Engineer: The target is topoisomerase II from Gammaproteobacteria, possibly a single domain of it: MAQCLIFDLNITADQYLRHYQGQVNQVVCSTRDGRRIRFPSSVLQRFVTHDGVMGTFAISFDDNHKLTDIKRMA

The starting antibody Fv is: VH: EVQLVQSGAEVKKPGESLKISCKGSGYTFTSYYIGWVRQMPGKGLEWMGDISPSNSYTTYSEKFKVQVTISADKSISTAYLQWSSLKASDTAMYYCAREDIDLSRDPLVTYDYWGQGTLVTVSS VL: DIVMTQTPLSLSVTPGQPASISCRSSQSFPAELAKIFLHWYLQKPGQSPQLLIYKASNRASGVPDRFSGSGSGTDFTLKISRVEAEDVGVYYCSQNDGEIITFGQGTKVEIK

A model of the two together, with the target as the first chain:
């Protein structure tokens, strides 16, 4: 069953840079419905501004738990 | 071979509608955003906006967000740029280009391939 | 919105001589992060733009090694070590800031 999960991010540009260049390229965050999700930081690259990654996002996984989509909601 | 093939040149009058197309082939269409870029005669490149064909998530430059509509039909690997009412100032070359968002390729590359362009001429 | 300022806007070069084009962003990223979002394109006369350099310093496929990119923060440079006739055209830098892409004004390179 495909899943679409909504989560909020407040990652500064400096924090994103540290995670992007570190050995651990994973983002761990909590969704609005209380689940924890993990995905590669490169997933966020398109949304990185000079202020970092800020806003509300929707992320989708297929039945095999592979990331299929991400978009900014706000 | 990756290709983005755009619809042919258009000659229109002010007030007419227009929908131009960009068809992708030789790659997985839904793994790339399609962006639209305007080039007015003798001028530089202006980013207009883009779309994710997989879910129709669309982003517009503030300059263009009320002037055009960007859409896609992933079943035929095609993106569209359309005007409901053309103005003479819409006379330009319009390019589509793709942006790699496939996470299996760590380096994401912006606009590695471009369409051939669609010349739109709007004159009274 | 980011403003990308290119200098010079026009450049006339003797074949075989070097050329250098500057691109400056109005927006300051952390220095190493800015490189990820800085790209260069070449539009040859009568053609579509083509990717030349991505992420500040990586040559696109098929681009000769006489082209190189460098820079960080707000100041970036494209260099052509030996200009050839086929290098004529307009060079554009671009920078992504989130989902928004901004192009520089372009630098026209001609052979004199």
């Amino acid at each position: 069953m495909a899943q679409c999960l909504i989560f909020d991010l407040n990652i500064t540009a400096d924090q994103y840079l540290r995670h992007y260049q570190g050995q651990v390229n994973q983002v761990v965050c909590s969704t609005r419905d209380g689940r924890r999700i993990r995905f590669p930081s490169s997933v966020l690259q398109r949304f990185v501004t000079h202020d970092g990654v800020m806003g509300t996002f929707a992320i989708s996984f297929d039945d095999n738990h592979k990331l299929t989509d991400i978009k900014r909601m706000a | 071979e990756v290709q983005l093939v755009q619809s042919g040149a258009e000659v229109k009058k002010p007030g007419e509608s227009l929908k131009i197309s960009c068809k992708g082939s030789g790659y997985t269409f839904t793994s790339y955003y399609i962006g639209w870029v305007r080039q007015m005669p003798g001028k530089g490149l202006e980013w207009m906006g883009d779309i994710s064909p997989s879910n129709s998530y669309t982003t517009y430059s503030e300059k263009f967000k009320v002037q055009v509509t960007i859409s896609a039909d992933k079943s035929i690997s095609t993106a569209y740029l359309q005007w409901s009412s053309l103005k003479a100032s819409d006379t330009a070359m319009y390019y589509c280009a793709r942006e790699d968002i496939d996470l299996s390729r760590d380096p994401l590359v912006t606009y590695d391939y471009w369409g051939q362009g669609t010349l739109v001429t709007v004159s009274s | 919105d980011i403003v990308m300022t290119q200098t010079p806007l026009s450049l006339s070069v003797t074949p075989g001589q070097p050329a250098s084009i500057s691109c400056r962003s109005s927006q300051s990223f952390p220095a190493e992060l800015a490189k990820i979002f800085l790209h260069w394109y070449l539009q040859k006369p009568g053609q579509s733009p083509q990717l030349l350099i991505y992420k500040a310093s990586n040559r696109a496929s098929g681009v000769p090694d006489r082209f190189s990119g460098s820079g960080s923060g707000t100041d970036f440079t494209l260099k052509i070590s030996r200009v050839e006739a086929e290098d004529v055209g307009v060079y554009y830098c671009s920078q992504n800031d989130g989902e928004i892409i901004t192009f520089g004004q372009g630098t026209k390179v001609e052979i004199k």

Analyst: All structures and binding changes here are computational predictions, not measurements.

Engineer: Numbering each chain sequentially, what happens with glutamine in place of VH Thr59 and methionine in place of VH Leu103? The threonine grazes target Arg46, and the leucine rests on target Val43 and Leu67.

Analyst: There is a large predicted loss, so the starting design remains the baseline. No reliable pose emerges. Flexible methionine may fit that hydrophobic patch less well, but either substitution could be responsible.

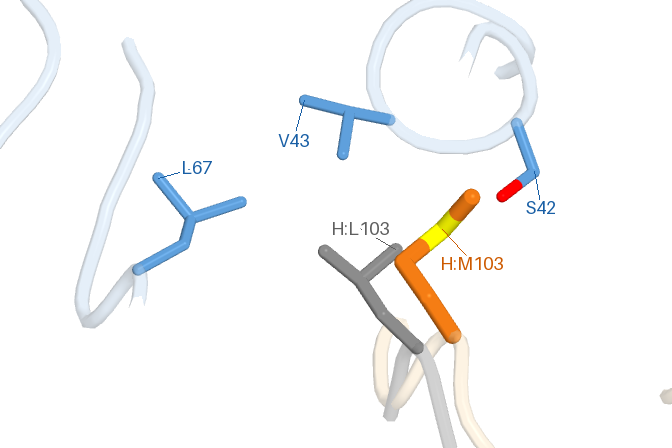
Methionine in place of VH Leu103 is overlaid on the baseline pose, with the old side chain gray, the new one orange, and target Ser42, Val43 and Leu67 blue. Throughout, dashed lines are the polar contacts of just the one model drawn; only those that persist from model to model count as bonds in the text.

Engineer: What about isoleucine in place of VL Leu33 and leucine in place of VL Gly98? Leu33 sits against target Ala13, Tyr16 and Leu17, while Gly98 hydrogen-bonds backbone to backbone with target Val48.

Analyst: Predicted binding is weaker. The new contacts are uncertain, though a side chain at VL 98 could crowd the closely paired backbones.

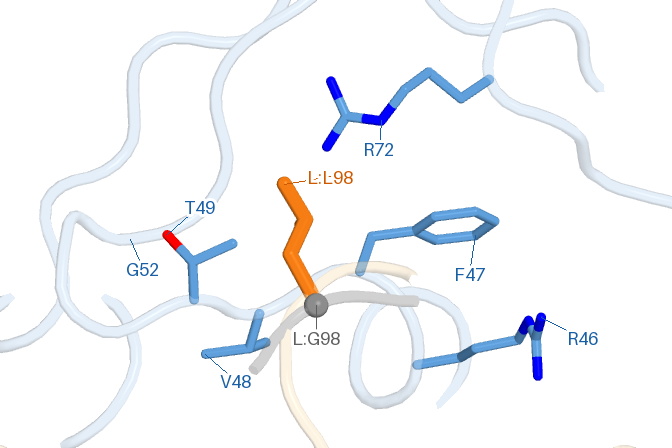
Leucine in place of VL Gly98 is laid onto the baseline pose near target Phe47, Val48 and Thr49.

Engineer: VL Pro30 lies against target Ala13. How does leucine in place of that proline fare?

Analyst: Predicted affinity falls sharply, and the mutant has no dependable placement. Proline restricts the backbone, so it may hold CDR-L1 in a shape that suits this target helix.

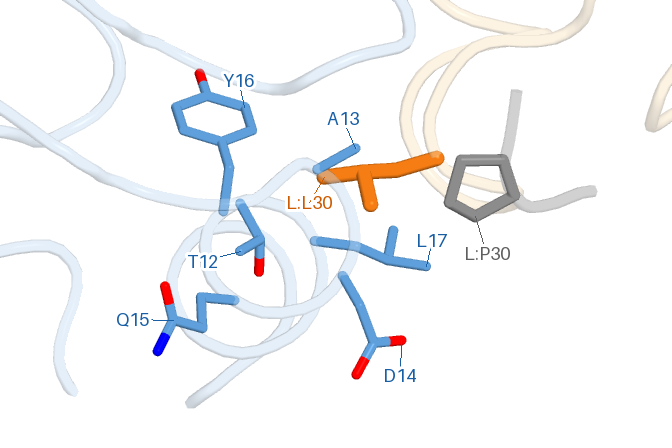
Leucine in place of VL Pro30 is superimposed on the baseline pose beside target Ala13, Asp14 and Leu17.

Engineer: And tyrosine in place of VH Ser54, with threonine in place of VL Ile36? The serine only brushes target Asp69, and the isoleucine leans on target Tyr20.

Analyst: The calculation strongly disfavors the pair. Without a trustworthy structure, I can only suggest that tyrosine is too bulky, or that threonine offers the target's ring too little nonpolar surface.

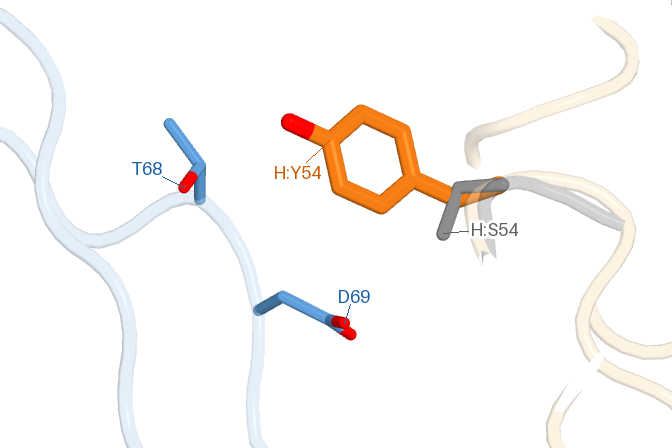
Tyrosine in place of VH Ser54 is overlaid on the baseline pose by target Thr68 and Asp69.

Engineer: Take leucine in place of VH Tyr57 and glycine in place of VL Pro30. The tyrosine lies along target Lys71 and Arg72, and the proline meets target Ala13.

Analyst: Predicted binding is much weaker, with the geometry unresolved. Aromatic rings suit long cationic side chains, and glycine loosens loops, so both substitutions could cost something.

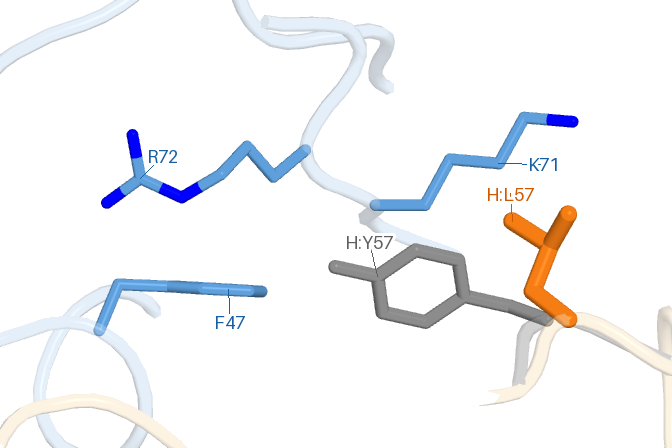
Leucine in place of VH Tyr57 is set on the baseline pose with target Phe47, Lys71 and Arg72.

Engineer: What of glutamine in place of VL Ser28, which skims target His50, plus methionine in place of VL Pro30, on target Ala13?

Analyst: Predicted affinity decreases greatly. The contacts cannot be assigned, but leucine, glycine and methionine at VL 30 all accompany large losses, suggesting that proline's ring matters. Only leucine is examined alone.

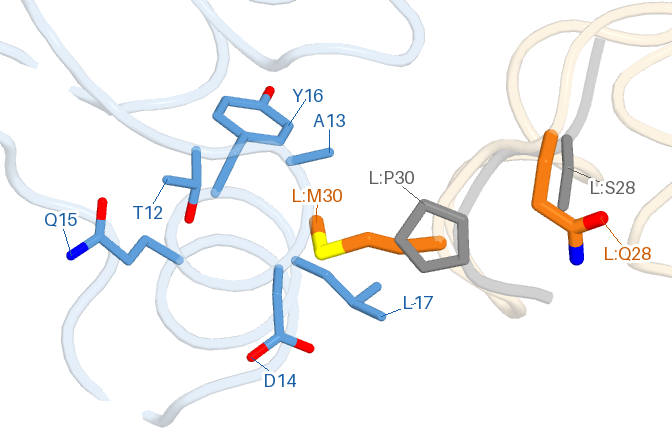
Methionine in place of VL Pro30 and glutamine in place of VL Ser28 are overlaid on the baseline pose near target Ala13, Tyr16 and Leu17.

Engineer: Consider aspartate in place of VH Asn55 and tyrosine in place of VL Phe29. The asparagine hydrogen-bonds to target Asp69, and the phenylalanine covers target Thr49 and His50.

Analyst: The result is a predicted loss. The pose is uncertain, but swapping a hydrogen-bond donor for a negative charge beside Asp69 could cause repulsion. The tyrosine's share is unknown.

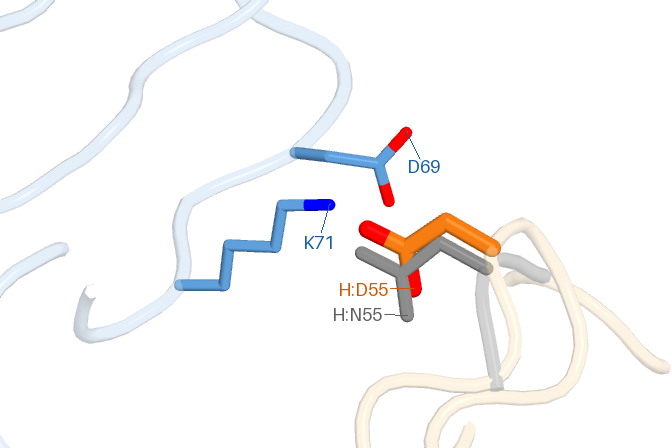
Aspartate in place of VH Asn55 appears with target Asp69 and Lys71.

Engineer: How about asparagine in place of VH Ser54, at the edge of target Asp69, with leucine in place of VL Gly98, the backbone partner of target Val48?

Analyst: Predicted affinity falls, and no clear binding arrangement emerges. Both mutants carrying VL Leu98 lose ground, which fits crowding there, although neither isolates it.

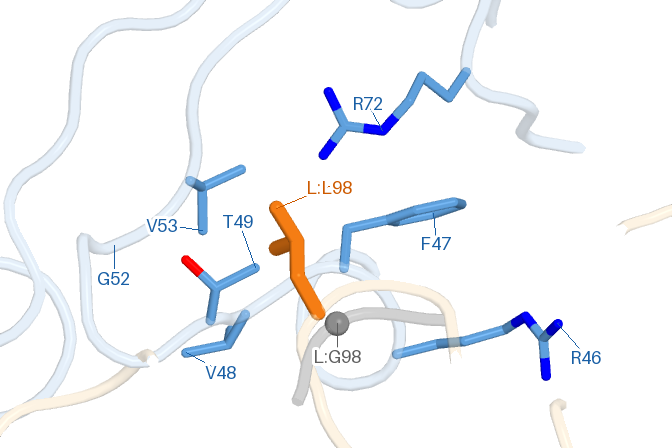
Leucine in place of VL Gly98 is placed on the baseline pose among target Arg46, Phe47, Val48 and Arg72.

Engineer: What does leucine in place of VL Ile36, against target Tyr20, do alone?

Analyst: It is disfavored by the calculation. The substitution only moves a branch in the side chain, and there are no dependable contacts to explain the loss.

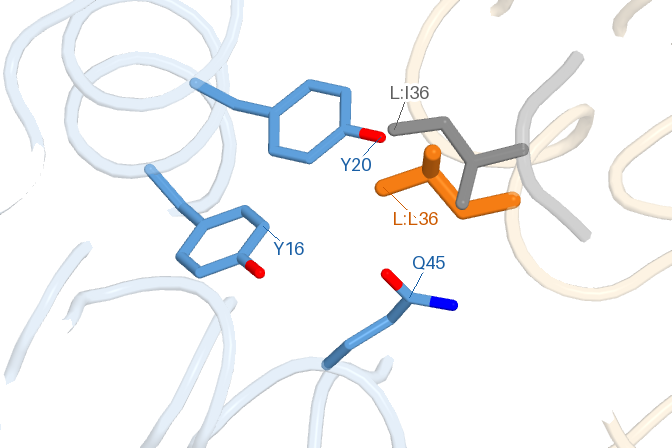
Leucine in place of VL Ile36 is shown with target Tyr16, Tyr20 and Gln45.

Engineer: Suppose tyrosine in place of VH Ile101 accompanies leucine in place of VL Ile36. Ile101 has no consistent target contact, while Ile36 touches target Tyr20.

Analyst: Predicted affinity rises, and both substitutions enter the baseline. VH Tyr101 lies against target Arg46 and Ile70, and VL Leu36 keeps the Tyr20 contact. VH Leu103 also reaches target Asp69, while VH Leu108 leaves target Gln45. Since the leucine alone is unfavorable, the tyrosine probably supplies the gain, its broad ring covering surface that isoleucine misses.

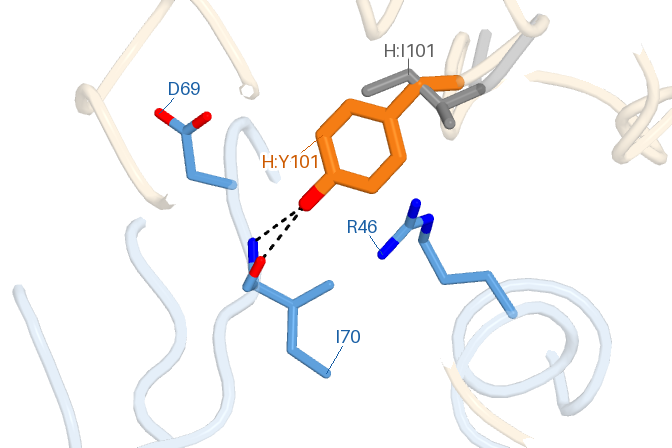
Tyrosine in place of VH Ile101 appears beside target Arg46, Asp69 and Ile70.

Engineer: On this baseline, what comes of leucine in place of VL Pro30, the neighbor of target Ala13?

Analyst: It brings a large predicted loss and no settled pose. The apparent need for proline persists in the new background.

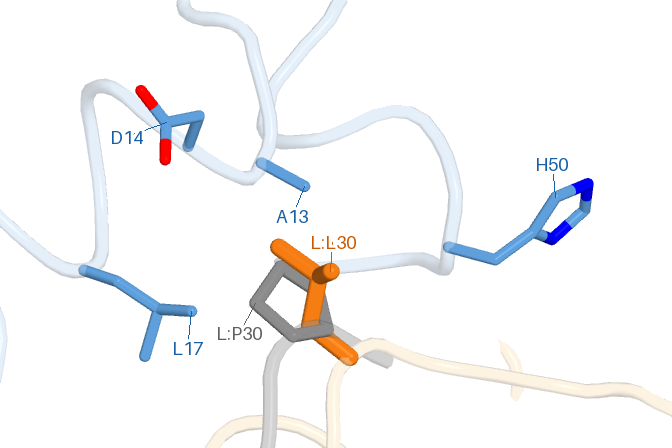
Leucine in place of VL Pro30 is drawn with target Ala13, Asp14, Leu17 and His50.

Engineer: And isoleucine in place of VL Asp97? The aspartate touches target Thr49 and hydrogen-bonds to the backbone and side chain of target His50.

Analyst: Predicted affinity decreases. Isoleucine still meets Thr49, but the His50 bonds disappear, as does a baseline salt bridge between VL Glu99 and target Arg46. Nonpolar contact apparently cannot replace the carboxylate's hydrogen bonding.

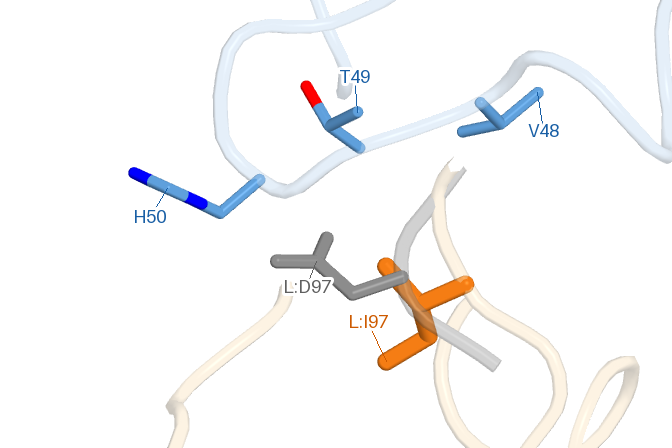
Isoleucine in place of VL Asp97 is shown near target Val48, Thr49 and His50.

Engineer: Take leucine in place of VH Tyr33 and tryptophan in place of VL Phe37. The tyrosine rests on target Arg46 and hydrogen-bonds to it, and the phenylalanine contacts target Gln45 and Val48.

Analyst: Predicted binding is far weaker, and the complex is poorly defined. Leucine lacks the hydroxyl and ring that suit arginine, while tryptophan may be too large. Their effects cannot be separated.

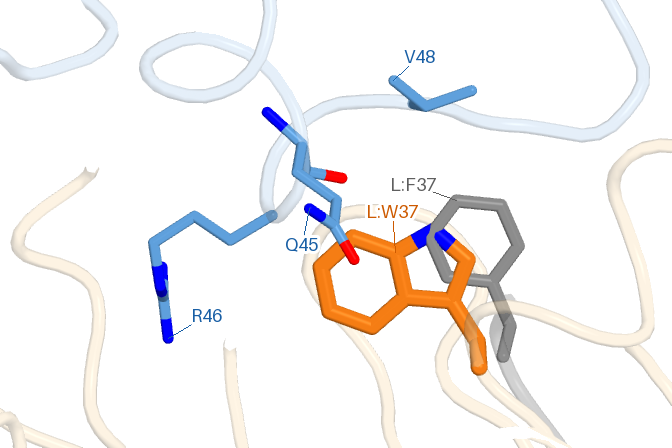
Tryptophan in place of VL Phe37 is overlaid on the baseline pose with target Gln45, Arg46 and Val48.

Engineer: What about asparagine in place of VL Leu36, which sits on target Tyr20?

Analyst: Predicted affinity falls steeply. There is no reliable structure to inspect, but a polar amide is probably a poor partner for that ring. The earlier threonine mutant fits the same reading.

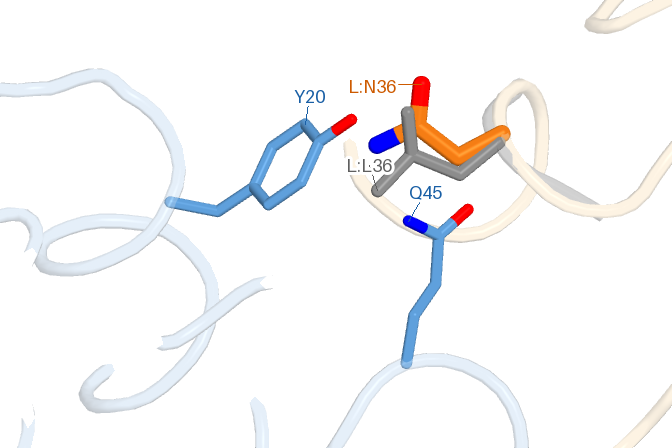
Asparagine in place of VL Leu36 is laid onto the baseline pose beside target Tyr20 and Gln45.

Engineer: How do serine in place of VH Arg105 and glycine in place of VH Asp106 fare? Both original residues only graze target Ser42.

Analyst: Together they give a predicted loss. The new residues brush target Gln23 instead, and VL Pro30 gains contact with target His50, but VL Leu36 comes off target Tyr20. A looser CDR-H3 may shift how the antibody sits.

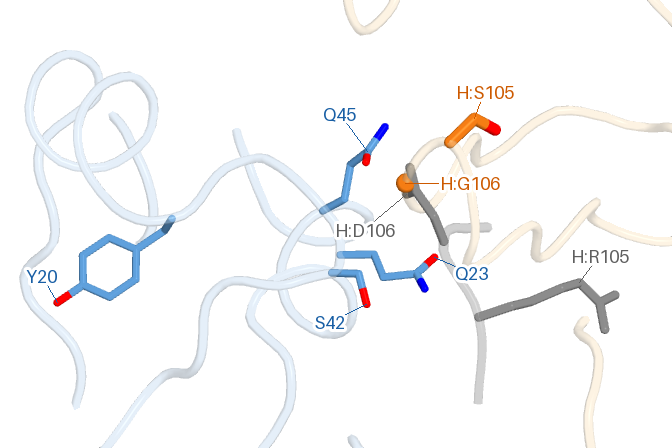
Glycine in place of VH Asp106 and serine in place of VH Arg105 appear with target Tyr20, Gln23, Ser42 and Gln45.

Engineer: Consider threonine in place of VH Val109 and arginine in place of VL Glu32. The valine contacts target Gln45 and Arg46, and the glutamate lies against target Leu17.

Analyst: This mutant is heavily disfavored by the calculation, and its placement is unclear. Either the added polarity at VH 109 or the charge reversal at VL 32 could be the cause.

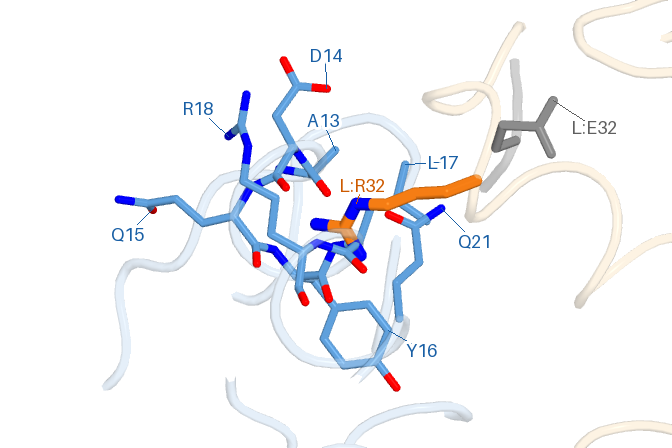
Arginine in place of VL Glu32 is superimposed on the baseline pose near target Asp14, Leu17 and Arg18.

Engineer: What happens with arginine in place of VL Asn96, which has no lasting contact with the target?

Analyst: Predicted binding is stronger, and the arginine joins the baseline. It lies against target Arg46, bringing like charges close, so the contacts only partly explain the gain. Arginines can stack, and VH Asp50 and VH Glu99, which form salt bridges with Arg46, may offset the repulsion.

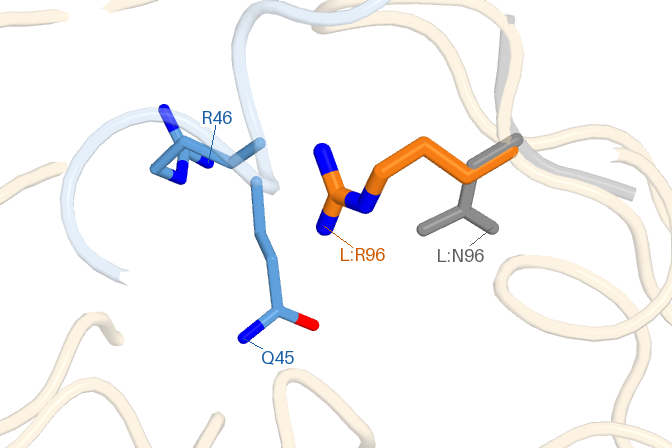
Arginine in place of VL Asn96 is shown with target Gln45 and Arg46.

Engineer: And isoleucine in place of both VL Leu33 and VL Leu36? Leu33 now touches target Ala13, Tyr16, Leu17 and Val48, and Leu36 meets target Tyr20.

Analyst: Predicted affinity decreases, so the baseline stands. VL Ile33 keeps the helix contacts but loses Val48, while VL Ile36 keeps Tyr20 and adds target Gln45. Leucine's reach at VL 33 may matter, though no mutant isolates it.

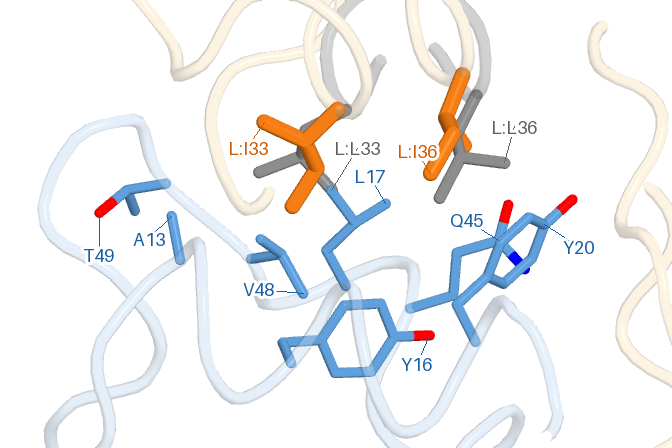
Isoleucines in place of VL Leu33 and VL Leu36 appear with target Tyr16, Leu17, Tyr20, Gln45 and Val48.

Engineer: Which design is best overall?

Analyst: The one carrying VH Tyr101, VL Leu36 and VL Arg96 shows a large predicted gain over the start, with moderate confidence in its modelled interface. Its sequence is: VH: EVQLVQSGAEVKKPGESLKISCKGSGYTFTSYYIGWVRQMPGKGLEWMGDISPSNSYTTYSEKFKVQVTISADKSISTAYLQWSSLKASDTAMYYCAREDYDLSRDPLVTYDYWGQGTLVTVSS VL: DIVMTQTPLSLSVTPGQPASISCRSSQSFPAELAKLFLHWYLQKPGQSPQLLIYKASNRASGVPDRFSGSGSGTDFTLKISRVEAEDVGVYYCSQRDGEIITFGQGTKVEIK

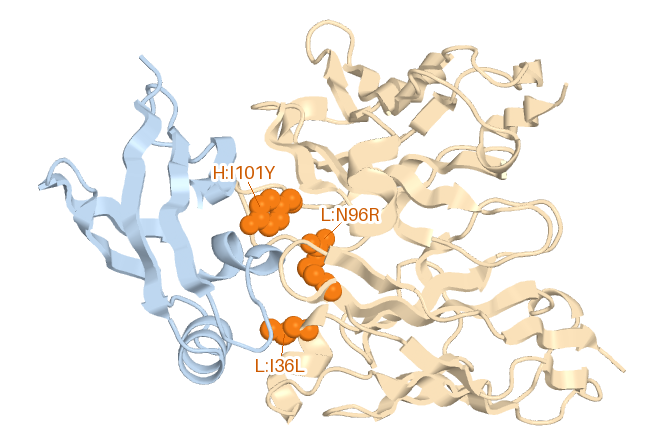
The whole final complex shows the target in pale blue and the binder in pale orange, with side chains that differ from the start as orange spheres.

Engineer: What does this target want from a binder?

Analyst: The predictions favor surrounding target Arg46 with carboxylates at VH 50 and 99, tyrosines at VH 33 and 101, valine at VH 109 and, despite its charge, arginine at VL 96. Both gains involve positions that previously lacked steady contact and now reach Arg46. In the final model, VH Tyr101 also hydrogen-bonds to the backbone of target Val43.

Along the target's strand, the favored design offers hydrogen-bond donors at VH 54 and 55 to Asp69, an aromatic ring at VH 57 to Lys71 and Arg72, and leucine at VH 103 to Leu67. The target's Val48 to His50 loop takes aspartate at VL 97, glycine at VL 98 and phenylalanines at VL 29 and 37. Its Ala13 to Tyr20 helix takes proline at VL 30 and aliphatic side chains at VL 33 and 36.

The predictions argue most directly against replacing VL Pro30, making VL 36 polar or removing the hydrogen bonds of VL Asp97. Bulk at VL 98 and a negative charge at VH 55 also look unfavorable, though that evidence comes only from paired substitutions.